Target, gluconokinase from Roseobacteraceae: MAEPLLLVVMGVSASGKSTLARRLAERLGLPFIEGDTCHPPENIAWMEAGHPLDDEMRKPFLKAVGEALRTGRKDGTGACVAASVLKRAYRDQVRQAAGSHVTFVHLAPDADTLRERISGRTGHFMPPSLLDSQLATLEPLEPDEGGLTLSDLAPAEAHVETTLDWLRASGSEIPQD

Starting antibody Fv, with heavy (HC) and light (LC) chains each numbered sequentially: VH: EVQLVESGGGLVQPGGSLRLSCAASGFTFSRSAMSWVRQAPGKGLEWVSVIYIRGLTYYADSVKGRFTISRHNSKNTLYLQMNSLRAEDTAVYYCARENGGLTVWGQGTTVTVSS VL: DIVMTQSPSFLSASVGDRVTITCRASQGVSSDNLAWYQQKPGKAPKLLIYAASKLQSGVPSRFSGSGSGTEFTLTISSLQPEDFATYYCQQESPKKGMTFGQGTKLEIK

Here is the predicted structure of the unmutated complex.
């Protein structure tokens, strides 16, 4: 029996990871999980007050992401999660908690694009230091992780097609559309 | 022109109550964490309380159980309900907007607790 | 509770001097959540430095911050007449709010 697809779309805030993850989940027939729902309320409040999380605050979040993936594996449904998981160590913890292979897709627009997105958002402002903290924390996917990095400027639908093509080339079982 | 204006200070007897208000303008109040900070005469700054945008609140131990922070987002107003006031609560009370630090401060309102 | 202790509590200096104020925490605190404030008599405090080393908009470049763990410093590279004030360090912790240092009063010699 082929293993169900466990997919994590990662990136810094404002990268567009939730939009991409949601569309991928629709195309792949996977449950979609918004990673922000895996945070305890105090983590969300802390970030919204302009403060980055530390590793202690990330522990319950990483556990909950891993548990969501593990549920998708055990139920045979798979899962598609949008989650920051910016360091290799975080991705390793998620893999370990899932108990199976997890496919990571990194949506990685350049820093100038991210700053434009944040500064242009109506009724919302994030200090540059919070974005800069996330970029400084970011450890790109390493070659041995076997993931996909999307750094080109393209519409979300183009990134969906690129990801689907890459998954097919990797031997993943994907629904025919 | 981000602005915070405190009001509601005054003279009150020990054991009394007082409600402070902080009127906000020039920013999206409903998307900002807000704090109260006080300063007793001739003393340093002491944090009192914070309210986050989703309603979580925390208090300094010295005021826990006696003070209640609240907000009314449609009125752009932060409140501090102070009950069971003590002489050591005498201070200038500032409201402040949090955004990675206390980026905007009001001018303060004075609370004097004296018989 | 995290106690923030500033040194010195009082400092006398001349215009043009380089001034360093130290803030020590009773336990490790995140540099990302460490700030410095300036307060002049009868005025509200003003944010100078956030995230230990980041200069707040509108603050002169003669101010700088550094440090990590339990020790942080504020430096004024060339003191100006308008810099005579009281300075406070501040940490913020998730779920526990914030703590200020006791302050450092900087006076003209």
């Amino acid at each position: 029996m082929a293993e169900p697809l466990l997919l994590v779309v990662m990136g810094v805030s404002a990268s567009g990871k939730s939009t991409l993850a949601r569309r991928l989940a629709e195309r792949l027939g996977l449950p979609f999980i918004e990673g922000d729902t895996c945070h305890p309320p105090e983590n969300i409040a802390w970030m919204e007050a302009g403060h980055p999380l530390d590793d202690e605050m990330r522990k319950p979040f990483l556990k909950a992401v891993g548990e969501a993936l593990r549920t998708g594996r055990k139920d045979g449904t798979g899962a598609c999660v949008a989650a920051s998981v910016l360091k290799r160590a975080y991705r390793d913890q998620v893999r370990q908690a899932a108990g199976s292979h997890v496919t990571f897709v990194h949506l990685a627009p350049d820093a100038d694009t991210l700053r434009e997105r944040i500064s242009g958002r109506t009724g919302h402002f994030m200090p540059p230091s919070l974005l800069d903290s996330q970029l400084a924390t970011l450890e790109p996917l390493e070659p041995d992780e076997g993931g996909l990095t999307l750094s080109d400027l393209a519409p979300a639908e183009a990134h969906v097609e690129t990801t689907l093509d890459w998954l097919r080339a990797s031997g993943s079982e994907i629904p025919q559309d | 022109e981000v602005q915070l204006v405190e009001s509601g200070g005054g003279l009150v007897q020990p054991g009394g109550s007082l409600r402070l208000s902080c009127a906000a303008s020039g920013f999206t109040f409903s998307r900002s964490a807000m704090s109260w900070v006080r300063q007793a005469p001739g003393k340093g700054l002491e944090w009192v309380s914070v309210i986050y945008i989703r309603g979580l609140t925390y208090y300094a131990d010295s005021v826990k159980g006696r003070f209640t922070i609240s907000r009314h987002n449609s009125k752009n107003t932060l409140y501090l309900q102070m009950n069971s006031l003590r002489a050591e609560d005498t201070a200038v009370y500032y409201c402040a907007r949090e955004n990675g630090g206390l980026t905007v401060w009001g001018q303060g309102t004075t609370v004097t607790v004296s018989s | 509770d995290i106690v923030m202790t500033q040194s010195p509590s009082f400092l006398s200096a001349s215009v043009g001097d380089r001034v360093t104020i130290t803030c020590r925490a009773s336990q490790g605190v995140s540099s990302d959540n460490l700030a410095w404030y300036q307060q002049k008599p009868g005025k509200a405090p003003k944010l100078l430095i956030y995230a230990a080393s980041k200069l707040q908009s509108g603050v002169p470049s003669r101010f700088s911050g550094s440090g990590s763990g339990t020790e942080f410093t504020l430096t004024i590279s060339s003191l100006q007449p308008e810099d005579f004030a009281t300075y406070y360090c501040q940490q913020e912790s998730p779920k526990k709010g914030m703590t200020f240092g006791q302050g450092t009063k900087l006076e003209i010699k």

All structures and binding effects here are computed, not measured.

## Variant 1

Problem: HC R31 hydrogen-bonds to target G123's backbone, HC Y52 packs against target A45 and A49, and HC N99 against target P127. Does HC R31E+Y52F+N99I strengthen predicted binding?

Solution: Yes, and this becomes the working design. HC E31 rests against G123, HC I99 keeps P127, and HC F52 and LC M98 gain target W46, though HC E98 loses A49. Greasier side chains probably suit these nonpolar surfaces, but no mutation is tested alone.

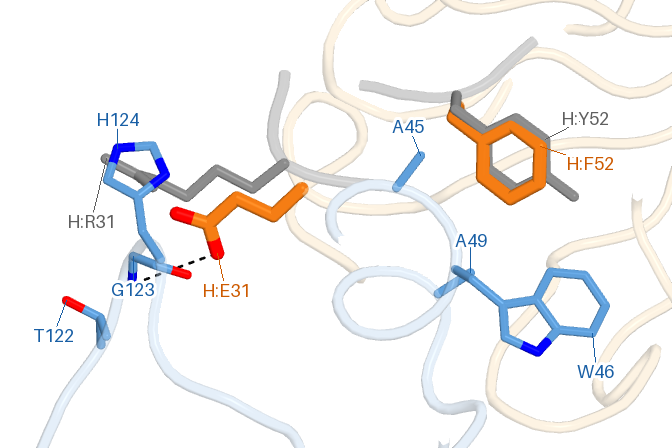
HC Y52F+R31E near target A45, W46, A49 and G123, with old side chains gray, new ones orange and target residues blue. These views use one predicted model apiece and draw its polar contacts as dashes; some don't hold up in repeat predictions, and the text doesn't count them.

## Variant 2

Problem: HC G100 shares a backbone hydrogen bond with target A49; LC P94 touches target W46 and M57. Would HC G100D + LC P94I be worth keeping?

Solution: No, predicted binding declines. HC D100 adds a hydrogen bond to target S129, LC I94 trades M57 for target E42, and HC E98 stops packing on target H51. The new bond may not repay burying a charge.

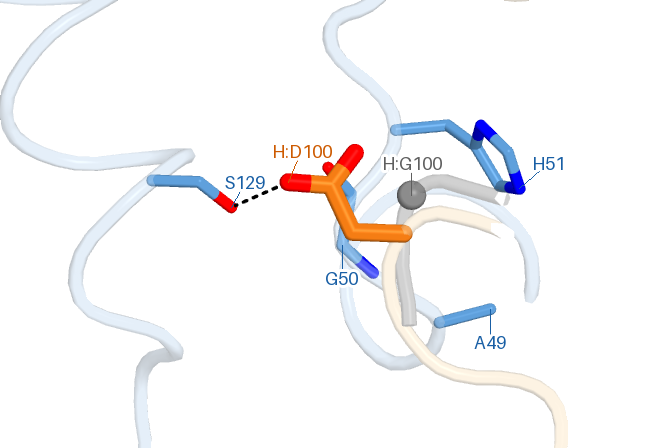
HC G100D near target A49 and S129.

## Variant 3

Problem: HC R54 packs against target I44 and salt-bridges target E48; HC E98 hydrogen-bonds to target H51. Does HC R54H+E98Q leave binding better or worse?

Solution: Far worse, by prediction, with no reliable bound structure. Removing both charges plausibly weakens two anchors at once.

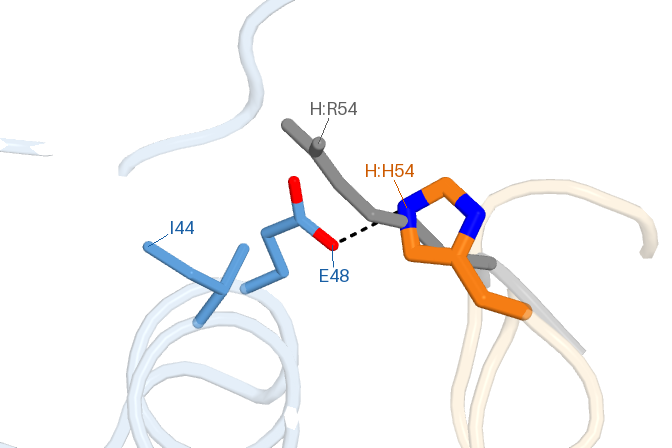
HC R54H near target I44 and E48.

## Variant 4

Problem: LC S93 grazes target W46, while LC P94 contacts W46 and target M57. Does LC S93T+P94L bring stronger binding?

Solution: Yes, stronger binding is predicted, making this the working design. LC T93 still only grazes W46, and HC E98 loses its packing on target H51. LC L94 keeps both partners and adds target E42, so leucine's reach is the likelier cause.

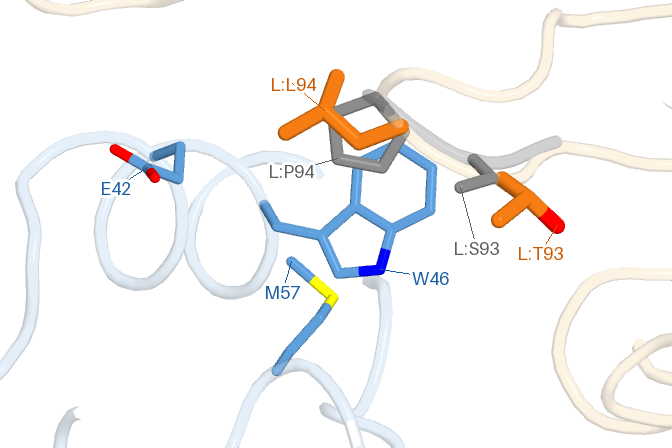
LC P94L+S93T near target E42, W46 and M57.

## Variant 5

Problem: HC R54 engages target I44 and E48; LC T93 brushes target W46. Is HC R54K + LC T93M worth adopting?

Solution: No, modelled binding drops. HC K54 keeps the salt bridge but loses the packing, and LC M93 skims target D54. LC N33 and E92 lose their hydrogen bonds to target H51. Either loss could be responsible.

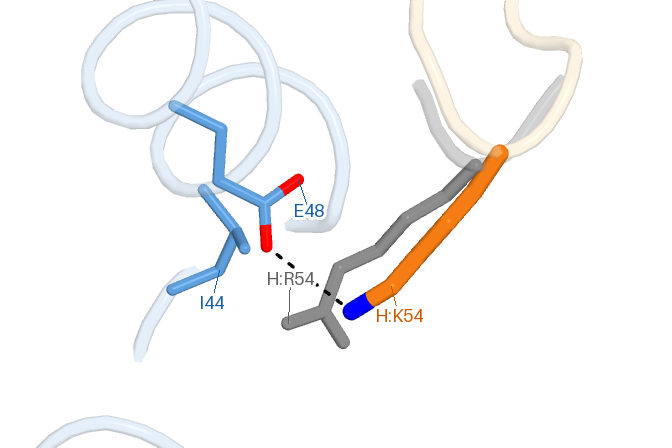
HC R54K near target I44 and E48.

## Variant 6

Problem: HC G100 bonds to target A49's backbone, LC N33 to target H51, and LC L94 touches target E42, W46 and M57. Is binding better or worse with HC G100I + LC N33S+L94S?

Solution: Much worse in the model, which gives no trustworthy complex. Isoleucine may crowd the backbone contact, while the serines may be too short to reach their partners.

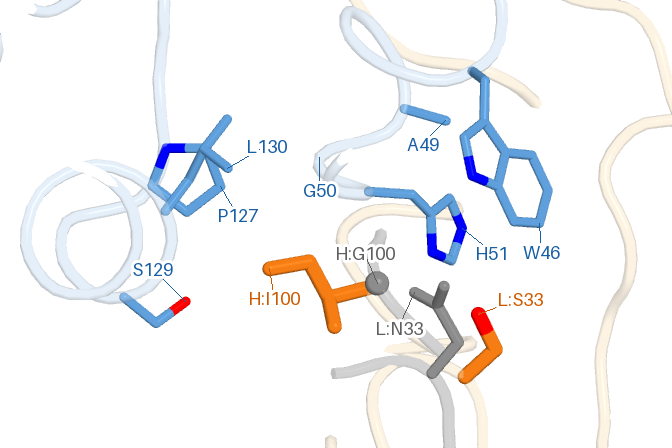
HC G100I + LC N33S near target W46, A49 and H51.

## Variant 7

Problem: HC E31 lightly touches target G123 and H124; HC R54 meets target I44 and E48. Does HC E31S+R54K strengthen binding?

Solution: No, computed binding weakens. HC S31 makes no lasting contact, and HC K54 again keeps only the salt bridge. Both lysine variants suggest that arginine's packing matters alongside its charge.

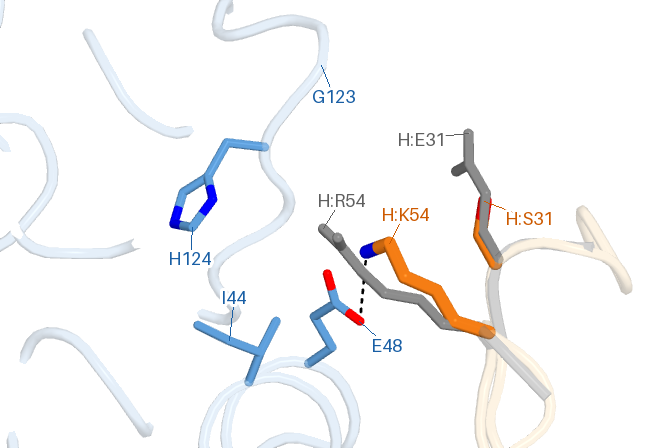
HC R54K+E31S near target I44, E48, G123 and H124.

## Variant 8

Problem: HC R54 pairs with target E48, while HC E98 and LC N33 hydrogen-bond to target H51. Would HC R54N+E98Q + LC N33D be worth keeping?

Solution: No, predicted binding falls sharply, and the binder's placement is uncertain. Asparagine cannot form the salt bridge, and relocating a negative charge around H51 may disrupt its bonds.

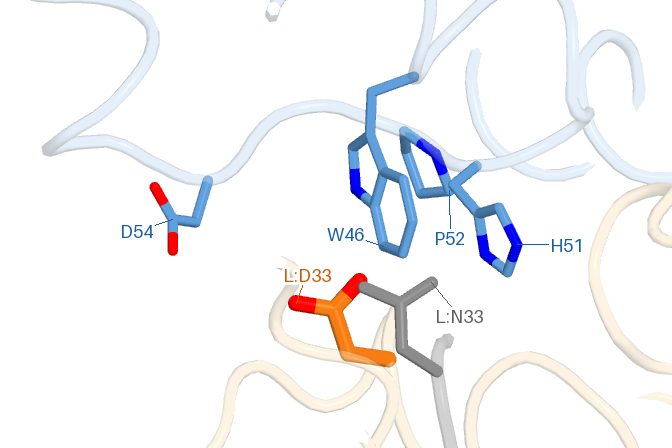
LC N33D near target W46 and H51.

## Variant 9

Problem: HC E98 and LC N33 bond to target H51, and LC D32 lies against target P52. Does HC E98D + LC D32S+N33L help or hurt?

Solution: It is predicted to hurt badly, leaving no dependable structure. One H51 partner is shortened and another loses its polar group, probably undermining that network.

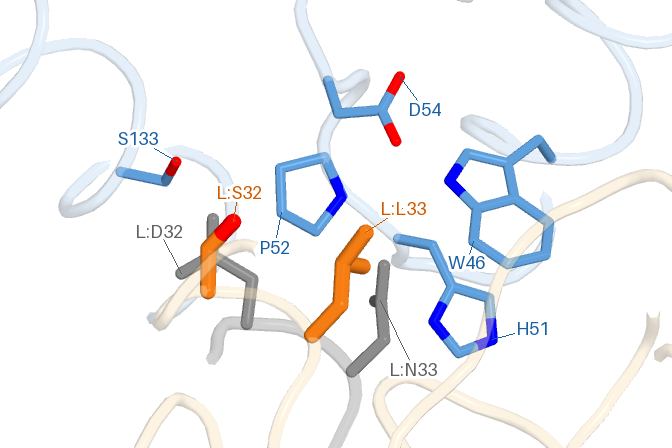
LC N33L+D32S near target H51 and P52.

## Variant 10

Problem: HC L56 packs against target P41 and E42; HC E98 bonds to target H51. Does HC L56M+E98P give stronger binding?

Solution: No, far weaker binding is expected, and no convincing complex emerges. Proline cannot supply glutamate's hydrogen bond and may distort the loop, making it likelier to blame than methionine.

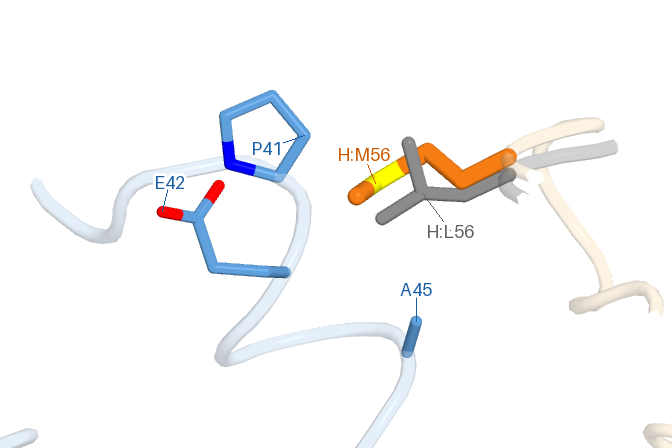
HC L56M near target P41 and E42.

## Variant 11

Problem: HC F52 touches target A45, W46 and A49; HC R54, target I44 and E48; HC L56, target P41 and E42. Is HC F52Y+R54I+L56P worth adopting?

Solution: No, modelled binding declines steeply, with no settled arrangement. Tyrosine was accommodated at the start, so the missing positive charge or the proline seems more suspect.

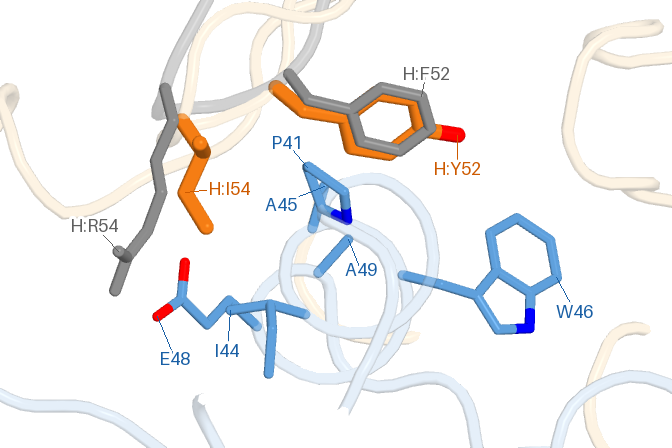
HC F52Y+R54I near target I44, A45, W46, E48 and A49.

## Variant 12

Problem: HC I53 rests on target E48; HC E98 bonds to target H51. Does HC I53P+E98D leave binding better or worse?

Solution: Far worse, as computed, and the complex cannot be reliably placed. Proline may bend the loop carrying HC R54, compounding aspartate's shorter reach.

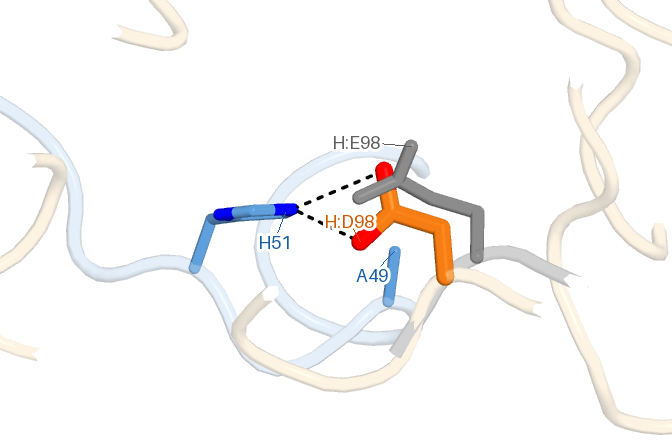
HC E98D near target A49 and H51.

## Variant 13

Problem: LC Y50 and K54 graze target S129, and the lysine also grazes target D132. Does LC Y50I+K54R strengthen binding?

Solution: No; predicted binding roughly matches the working design, which stays. LC I50 has no stable contact, while LC R54 packs against S129. The changes may cancel, or this edge may matter little.

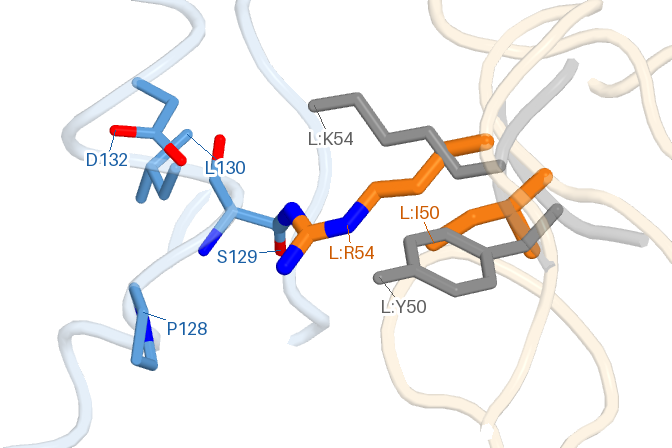
LC K54R+Y50I near target S129 and D132.

## Variant 14

Problem: HC E98 bonds to target H51; LC D32 contacts target P52. Would HC E98D + LC D32S be worth keeping?

Solution: No, binding is expected to decline. Both new residues keep their partners, but LC N33 loses target H51 and LC E92 stops packing against it. The shorter acid may pull this cluster out of alignment.

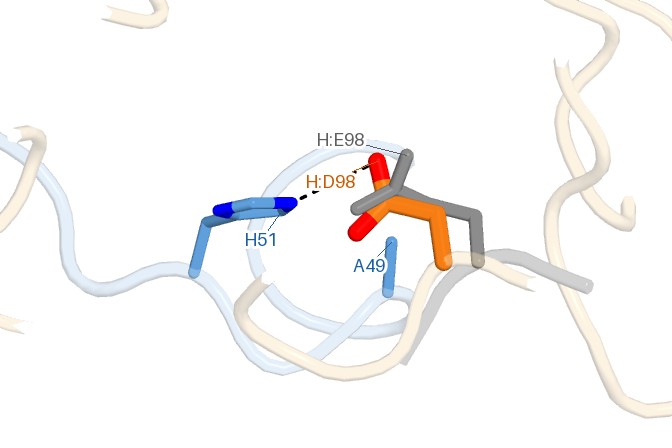
HC E98D near target A49 and H51.

## Variant 15

Problem: LC D32 sits against target P52; LC T93 skims target W46. Is binding better or worse with LC D32S+T93S?

Solution: Better, by prediction, so this becomes the working design. Both serines keep those contacts, and LC K95 loses its salt bridge to target E42, so contacts do not explain the gain. Shedding a charge beside nonpolar P52 might help. The result also points toward HC E98D as variant 14's problem.

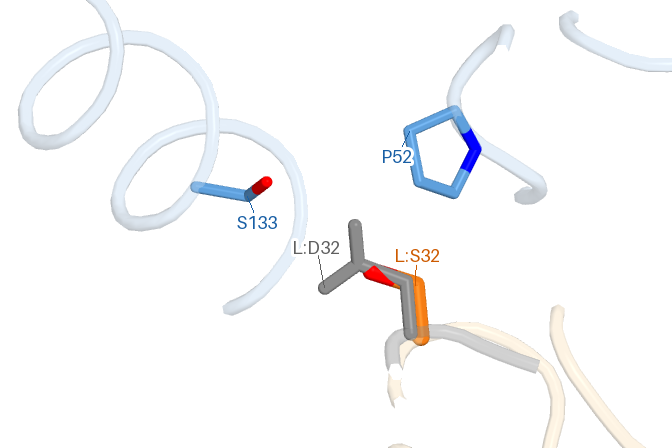
LC D32S near target P52 and S133.

## Variant 16

Problem: HC I53 packs against target E48, HC I99 against target F125 and P127, and LC K95 brushes target E56. Does HC I53R+I99F + LC K95E bring stronger binding?

Solution: No; computed binding barely changes, so the working design stands. HC F99 adds target A49 and G50, but HC R53 only grazes E48 and LC E95 makes no steady contact. Gains may offset losses.

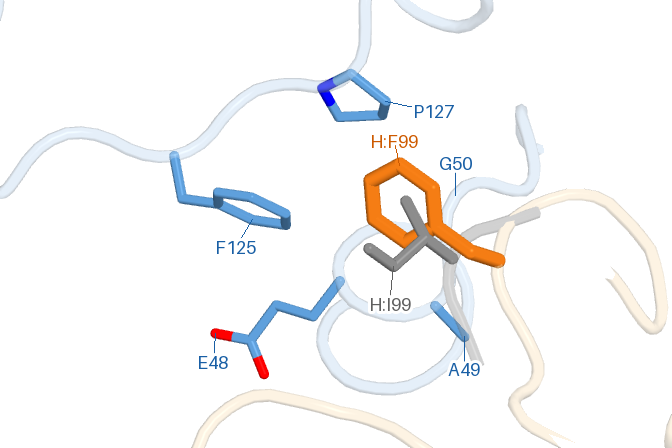
HC I99F near target A49, G50, F125 and P127.

## What the target wants

Variant 15 is the best overall, carrying HC R31E+Y52F+N99I and LC D32S+P94L. It is predicted to bind far better than the start, with moderate confidence in its interface.

Final sequence: VH: EVQLVESGGGLVQPGGSLRLSCAASGFTFSESAMSWVRQAPGKGLEWVSVIFIRGLTYYADSVKGRFTISRHNSKNTLYLQMNSLRAEDTAVYYCAREIGGLTVWGQGTTVTVSS VL: DIVMTQSPSFLSASVGDRVTITCRASQGVSSSNLAWYQQKPGKAPKLLIYAASKLQSGVPSRFSGSGSGTEFTLTISSLQPEDFATYYCQQESLKKGMTFGQGTKLEIK

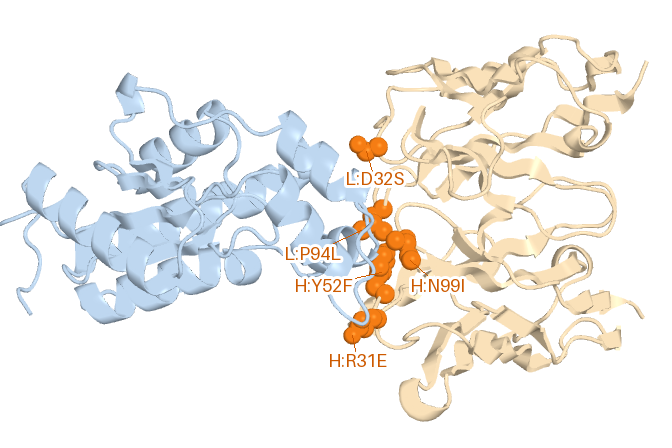
The final complex, target pale blue and binder pale orange, with side chains changed from the start as orange spheres.

The predictions favor nonpolar packing: HC F52 on target A45, W46 and A49, LC L94 and M98 on W46, HC L56 on target P41 and E42, and HC I99 on target F125 and P127. They also favor HC R54 for both charge and packing at target I44 and E48, and hydrogen bonds to target H51 from HC E98, LC N33 and LC E92. Glycine suits HC 100, against A49's backbone, and serine suits LC 32, beside target P52.

They argue against replacing HC R54, E98 or G100 or LC N33, even conservatively, and against proline at HC 53, 56 or 98. Every such variant fares worse, although each carries several mutations, so individual blame remains an inference.